Scientist: The target is an HTH LytTR-type domain-containing protein from Staphylococcaceae.

Target sequence: MESDVRVHLKIDEVRTITEVNINTFDRKTGESLLEHINNFTFSNLDKLGIKTSEGIFMISKSDIMFAEIFDKEITITTTEKELTTRMSLSTLQHKLAGAFFIQISKSSIINVHFIKKVNPSFSGNLIATLTNGKKVSISRRYVKNLNKALGI

Starting minibinder: QDFFADFFPDEDDRDLAIGAILGYLVVKKKMSKEEAIKKLKKELKKRGISVKKFPFSGEMSESQVKEHIDFVGEKKGKTKEFKKFLKKL

Backbone model:
């Protein structure tokens, strides 16, 4: 037996906070929705200042497609440009802190929303094509991260 | 010049090369998976390289194999060398 989720939007300009009320008969569903809403609100409000040689760029986390570290420098591919900054991969992962940013190799992170397709390989690694046509490899040790994020 | 030298230090790069080589042998040369693994292991042994496990899974089309070969070759700037190596197999 499947239940529908009914969502209603009401705009009230006198309010000082946004309230979300989850009325459900199922604790598991309610807890999952709550976690999703909390993650969305945090991610949607966060921007990153990326310090580069050309200045600090304020970018939306949702515009970040891919990041790769080489020799203590991370190259960040966004929808508009590439940015390079000195940062560890673990620091970037922490700052991104979103369900859609997954590690795909020892040196790289991908935003799953920008994956156009994924090609298999007999060795167990994958090659992902991003929406901008860029190709990146997914190490076999990290394929489980991709499967989990995509629900496959 | 031996293209494996550029891929040998990094496990992920080796896996990419192995996947492309197996794809070539199985899909383009029509070898069985067992024959392709044996041939690849023989070539690696000649070079002092030991790979314990080949996680053979999935399917690859001819276009996917071509795309994979190109990706591996371009990753090290050695596409001609890699294709030459494949033709010698």
């Amino acid at each position: 037996m499947e239940s529908d989720v009914r969502v209603h939007l009401k705009i009230d300009e006198v309010r000082t906070i946004t309230e979300v009320n989850i009325n459900t008969f199922d604790r598991k569903t309610g807890e999952s929705l709550l976690e999703h809403i909390n993650n969305f609100t945090f991610s949607n409000l966060d921007k990153l200042g990326i310090k580069t040689s050309e200045g600090i760029f304020m970018i939306s986390k949702s515009d970040i497609m891919f990041a790769e570290i080489f020799d203590k420098e991370i190259t960040i591919t966004t929808t508009e440009k590439e940015l390079t900054t000195r940062m560890s991969l673990s620091t970037l992962q922490h700052k991104l802190a979103g369900a859609f940013f997954i590690q795909i190799s020892k040196s790289s992170i991908i935003n799953v929303h920008f994956i156009k397709k994924v090609n298999p390989s007999f060795s167990g690694n994958l090659i992902a094509t991003l929406t901008n046509g860029k190709k990146v490899s997914i190490s076999r040790r990290y394929v489980k991260n991709l499967n989990k994020a995509l629900g496959i | 010049q031996d293209f494996f030298a550029d891929f040998f230090p990094d496990e992920d790069d080796r896996d990419l090369a192995i996947g492309a080589i197996l794809g070539y042998l199985v899909v383009k040369k029509k070898m069985s998976k067992e024959e392709a693994i044996k041939k690849l292991k023989k070539e690696l042994k000649k070079r002092g390289i030991s790979v314990k496990k080949f996680p053979f899974s999935g399917e690859m089309s001819e276009s996917q194999v071509k795309e994979h070969i190109d990706f591996v070759g371009e990753k090290k700037g050695k596409t001609k060398e890699f294709k030459k190596f494949l033709k010698k197999l």

Colleague: All structures and binding effects here are computed predictions, not measurements.

Scientist: The first mutant is Asp15Gln/Val27Thr/Glu67Tyr. Binder Asp15 pairs with target Arg140 and hydrogen-bonds to Ser123, Val27 touches target Phe122, and Glu67 engages target Lys117 and Asn119. Would these edits help or hurt?

Colleague: Hurt badly, in the prediction, which leaves the binder without a reliable placement. Removing acids that face positive residues plausibly matters, but no single edit can be blamed.

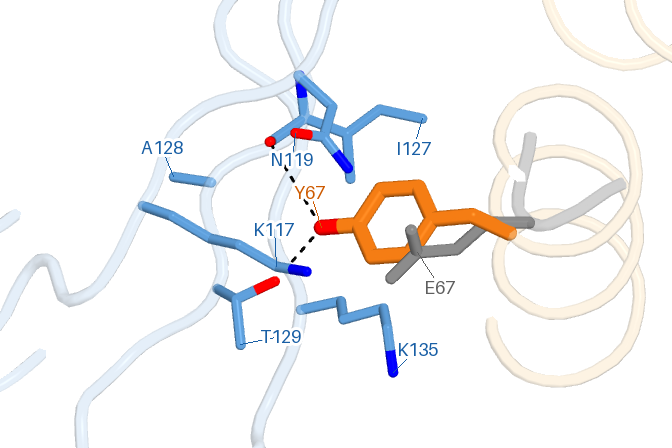
Glu67Tyr near target Lys117, Asn119 and Lys135, with the old side chain gray, the new one orange and target residues blue. In every panel, a dashed line is a polar contact in that particular model; the text follows the consensus of the predictions, so the two can differ.

Scientist: In the binder's second helix, Glu11 forms salt bridges with target Arg140 and Arg141, Leu16 rests against target Ser137, and Val27 against Phe122. What's the likely effect of Glu11Thr/Leu16Ile/Val27Asp?

Colleague: Likely a large loss in binding, with no dependable complex modelled. Threonine cannot form salt bridges, and aspartate puts charge beside an aromatic ring. Either could contribute, as could the isoleucine.

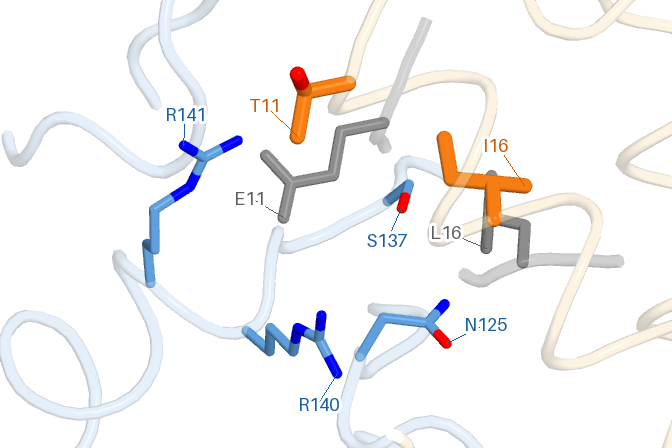
Leu16Ile and Glu11Thr with target Asn125, Ser137, Arg140 and Arg141.

Scientist: Leu22, in the same helix, also contacts target Phe122. If Leu22Ile were made, would binding suffer?

Colleague: Yes, predicted binding suffers severely, and the docking becomes uncertain. Isoleucine is just as hydrophobic but branches nearer the backbone, so shape probably matters here.

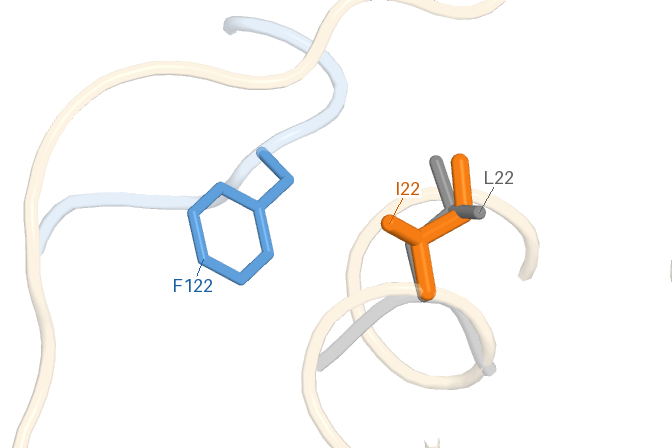
Leu22Ile by target Phe122, with the mutant laid onto the earlier design's pose.

Scientist: His68, in the binder's fourth helix, lies against target Ser121 and Ile127. Is His68Glu better, worse or a tie?

Colleague: Better, as computed, so this becomes the working design. Glu68 keeps Ser121 and trades Ile127 for Phe122, hydrogen-bonding to its backbone. A carboxylate is a good acceptor for a backbone NH, which may explain the gain.

Elsewhere, binder Gln64 gains contact with Phe122 and a hydrogen bond to target Pro120's backbone, and Asp12 settles against target Ser139. The binder-to-target links from Glu11 to Arg140, Asp15 to Ser123 and Leu16 to Ser137 are lost.

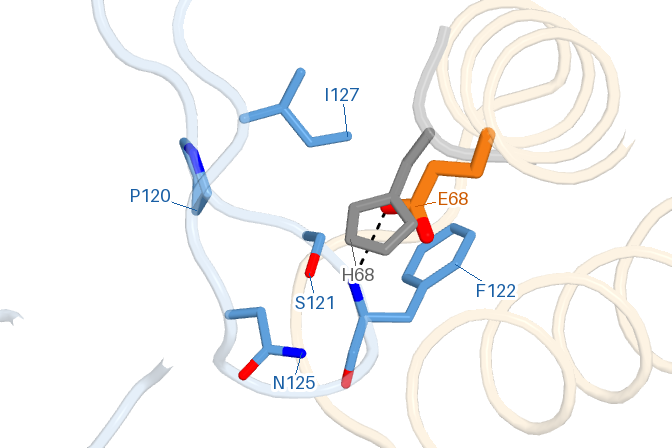
His68Glu with target Pro120, Ser121, Phe122 and Ile127.

Scientist: Binder Asp12 touches and hydrogen-bonds to target Ser139. Would Asp12Glu help or hurt?

Colleague: It is predicted to hurt greatly. Glu12 keeps both interactions, while binder Leu16 loses contact with target Asn125. The contacts don't really explain so large a drop.

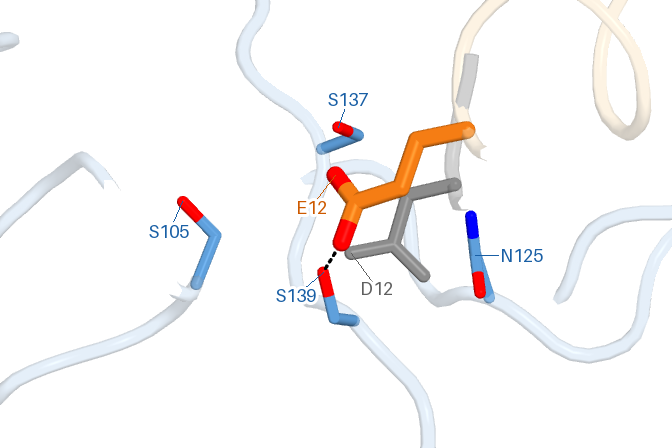
Asp12Glu with target Ser105, Asn125, Ser137 and Ser139.

Scientist: In the working design, Glu11 pairs with target Arg141. What would you expect from Glu11Lys?

Colleague: Likely a loss in binding. The salt bridge disappears and Lys11 sits close to target Arg140, so repulsion probably replaces attraction.

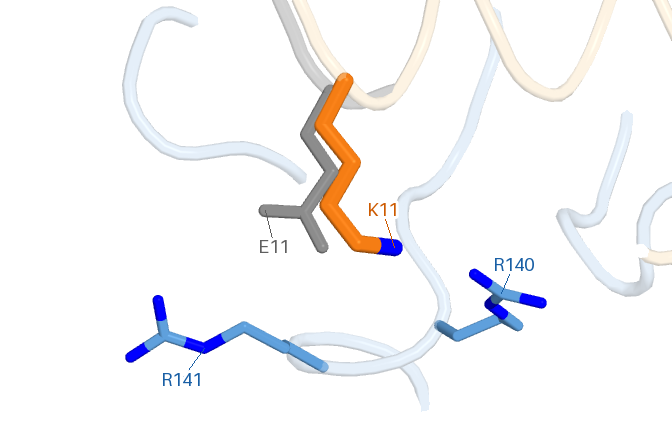
Glu11Lys beside target Arg140 and Arg141.

Scientist: Gly19, in the binder's second helix, only grazes target Phe122. Would binding suffer with Gly19Leu?

Colleague: Yes, heavily, according to the prediction, and no convincing bound arrangement emerges. Having no side chain, glycine may leave room for the target's ring that leucine would take away.

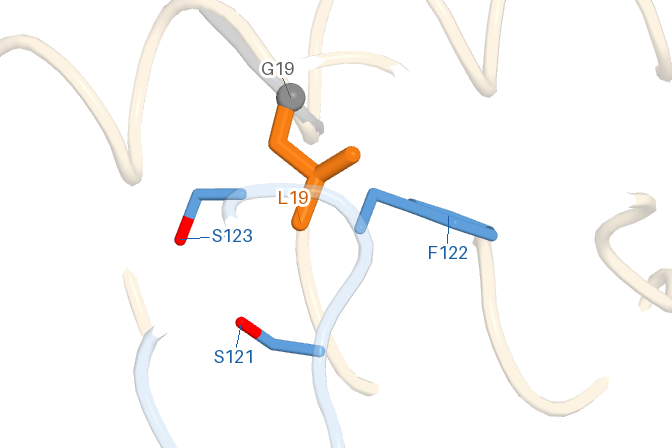
Gly19Leu near target Ser121, Phe122 and Ser123, laid onto the earlier design's pose.

Scientist: Phe71, in the binder's fourth helix, covers target Ile127, Lys135, Val136 and Ser137. How would you tag Phe71Arg: better, worse or tie?

Colleague: Far worse in the model, with the binder's position left unresolved. A flat, nonpolar ring seems to suit this strand surface, whereas arginine is flexible and would bring positive charge near Lys135.

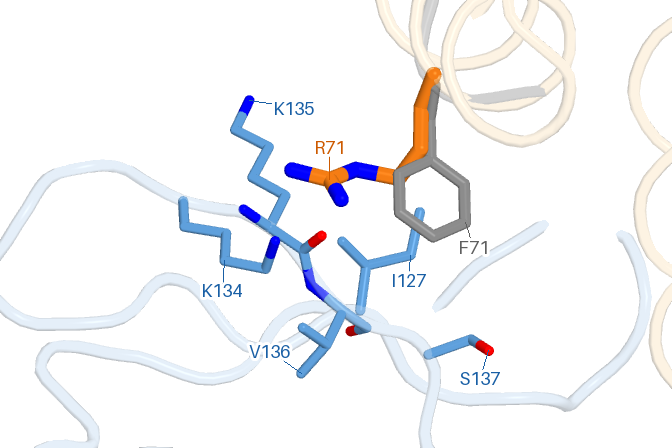
Phe71Arg by target Ile127, Lys135, Val136 and Ser137, laid onto the earlier design's pose.

Scientist: Next is Asp12Glu/Lys53Asp/Met60Pro. Asp12 bonds to target Ser139. In the binder's loop, Lys53 has no lasting target contact and Met60 touches target Phe122. Help or hurt?

Colleague: Hurt, the prediction says. Glu12 still bonds to Ser139, Pro60 still touches Phe122, and Asp53 finds no steady partner. Those unchanged contacts don't account for the loss.

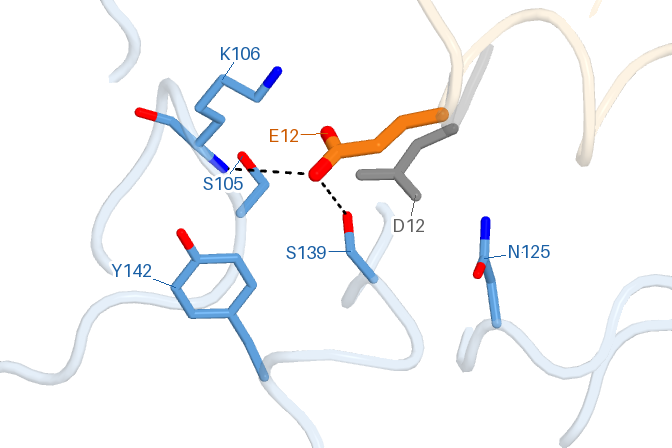
Asp12Glu with target Ser105, Lys106, Ser139 and Tyr142.

Scientist: What's the likely effect of Asp12Glu/Gly58Lys/Met60Pro? Asp12 and Met60 start with those same partners, and Gly58, in the loop, has no stable target contact.

Colleague: Likely a gain in binding, and all three edits enter the working design. Glu12 keeps Ser139, reaches target Ser105 and Lys106, and hydrogen-bonds to the Lys106 backbone. Lys58 and Pro60 both meet target Pro120, with Pro60 retaining Phe122.

Binder Glu11 regains Arg140, while Asp15 leans on that arginine and recovers its bond to Ser123. Binder Gln64 loses its Pro120 bond, and both it and Val65 leave Phe122.

Scientist: So which edit is responsible?

Colleague: None is isolated. This mutant differs from the previous one both in gaining Lys58 and in keeping Lys53. Perhaps the altered loop seats the binder so that glutamate's extra length becomes useful. Since Asp12Glu alone is predicted to weaken binding, its effect seems to depend on context.

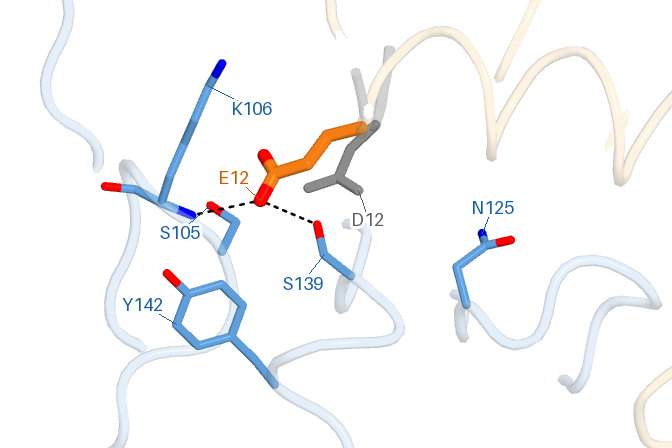
Asp12Glu with target Ser105, Lys106, Asn125 and Ser139.

Scientist: Val51, in a binder loop, makes no persistent contact with the target. Would binding suffer with Val51Thr?

Colleague: Yes, the predicted loss is large, and the complex can't be modelled reliably. Target contacts don't explain it. Swapping a methyl for a hydroxyl might disturb the binder's own packing.

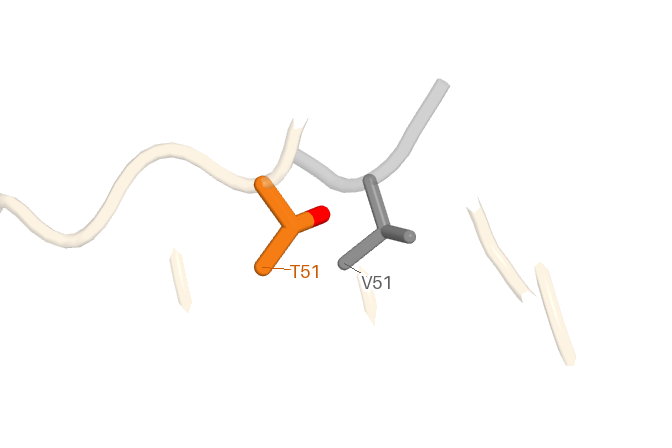
Val51Thr, with no target residue close enough to be drawn.

Scientist: Asp6, in the binder's first helix, also lacks a steady target partner. Is Asp6Glu better, worse or a tie?

Colleague: A predicted tie, so Asp6 stays. Glu6 gains no partner either, and keeping the charge away from the interface presumably changes little.

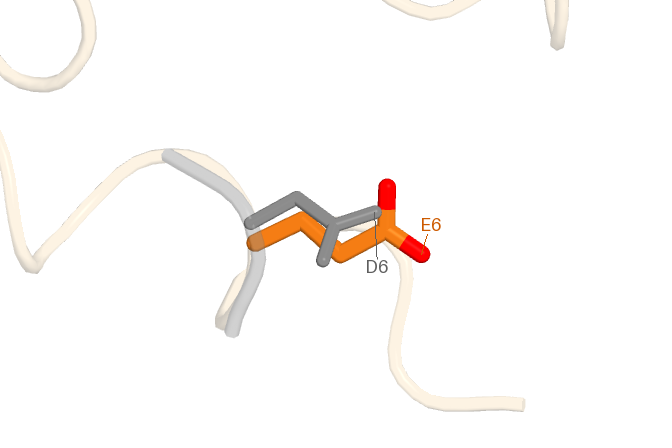
Asp6Glu, with no target residue near enough to show.

Scientist: Binder Glu11 now pairs with both target Arg140 and Arg141. Would Glu11Phe help or hurt?

Colleague: It is expected to hurt a great deal, and no trustworthy docking remains. An aromatic ring can stack against arginine, but here that apparently cannot replace the charge pairing.

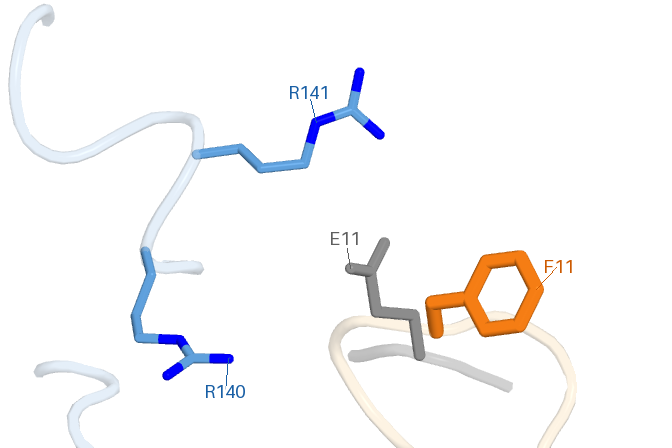
Glu11Phe with target Arg140 and Arg141.

Scientist: And the likely effect of Glu11Ser, at that same arginine-facing position?

Colleague: Likely another large loss in binding, again without a settled placement. Serine is small and polar, so bulk alone isn't the trouble. Every replacement tried here removes the negative charge, which is probably what the arginines need.

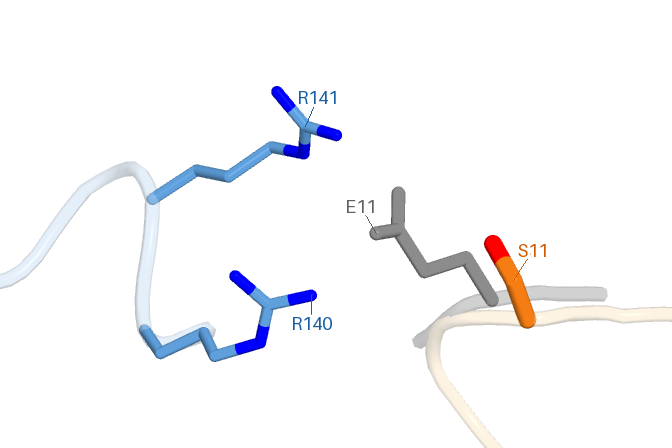
Glu11Ser near target Arg140 and Arg141, laid onto the earlier design's pose.

Scientist: Binder Ala5 and Asp6 lie in the first helix and Phe54 in a loop, none in steady contact with the target. Would binding suffer with Ala5Leu/Asp6Glu/Phe54Val?

Colleague: Yes, sharply, by prediction, with no clear bound position. Asp6Glu alone makes little difference, so suspicion falls on the other edits or the combination. The contacts offer no explanation, though enlarging Ala5 or shrinking Phe54 could upset the binder's fold.

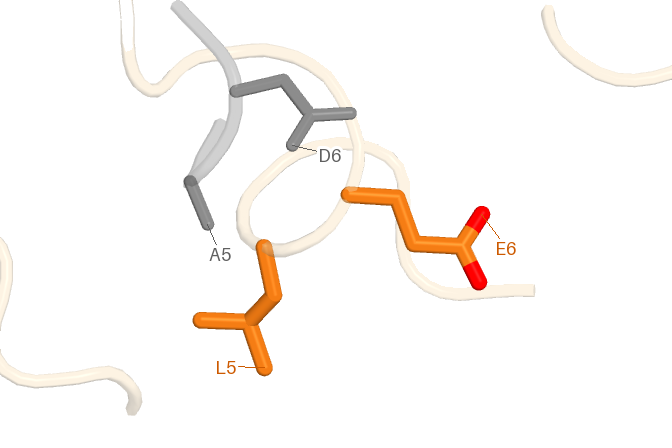
Ala5Leu and Asp6Glu, with no target residue close enough to be drawn.

Scientist: Which design is best overall?

Colleague: The one carrying Asp12Glu/Gly58Lys/Met60Pro/His68Glu. It is predicted to bind far better than the start, with a confidently modelled interface.

Final sequence: QDFFADFFPDEEDRDLAIGAILGYLVVKKKMSKEEAIKKLKKELKKRGISVKKFPFSKEPSESQVKEEIDFVGEKKGKTKEFKKFLKKL

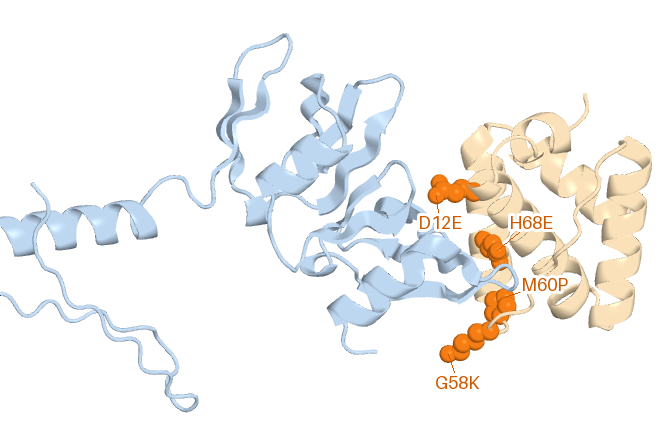
The whole final complex, with the target pale blue, the binder pale orange and side chains that differ from the start as orange spheres.

Scientist: What does this target want from a binder?

Colleague: The predictions favor acids facing its basic residues, most clearly binder Glu11 against target Arg140 and Arg141. Binder Asp10 also pairs with Lys106, Asp15 with Arg140, and Glu67 with Lys117 and Lys135, though these aren't tested singly.

They favor a largely nonpolar pocket for target Phe122, formed by binder Leu22, Val26, Val27, Phe56 and Pro60, with room left at Gly19. Binder Phe71 supplies an aromatic ring for the surface around target Ile127 and Val136.

Glutamate is favored at binder position 68, where it ends up hydrogen-bonding to target Ser121 and touching Ile127. Glu12, reaching target Lys106 and Ser139, is favored only in the design with Lys58 and Pro60, which meet target Pro120.

The predictions argue against removing the acid at binder position 11, adding bulk at 19, branching near the backbone at 22, or positive charge at 71. They also warn against assuming that a residue without target contacts, such as Val51, is free to change.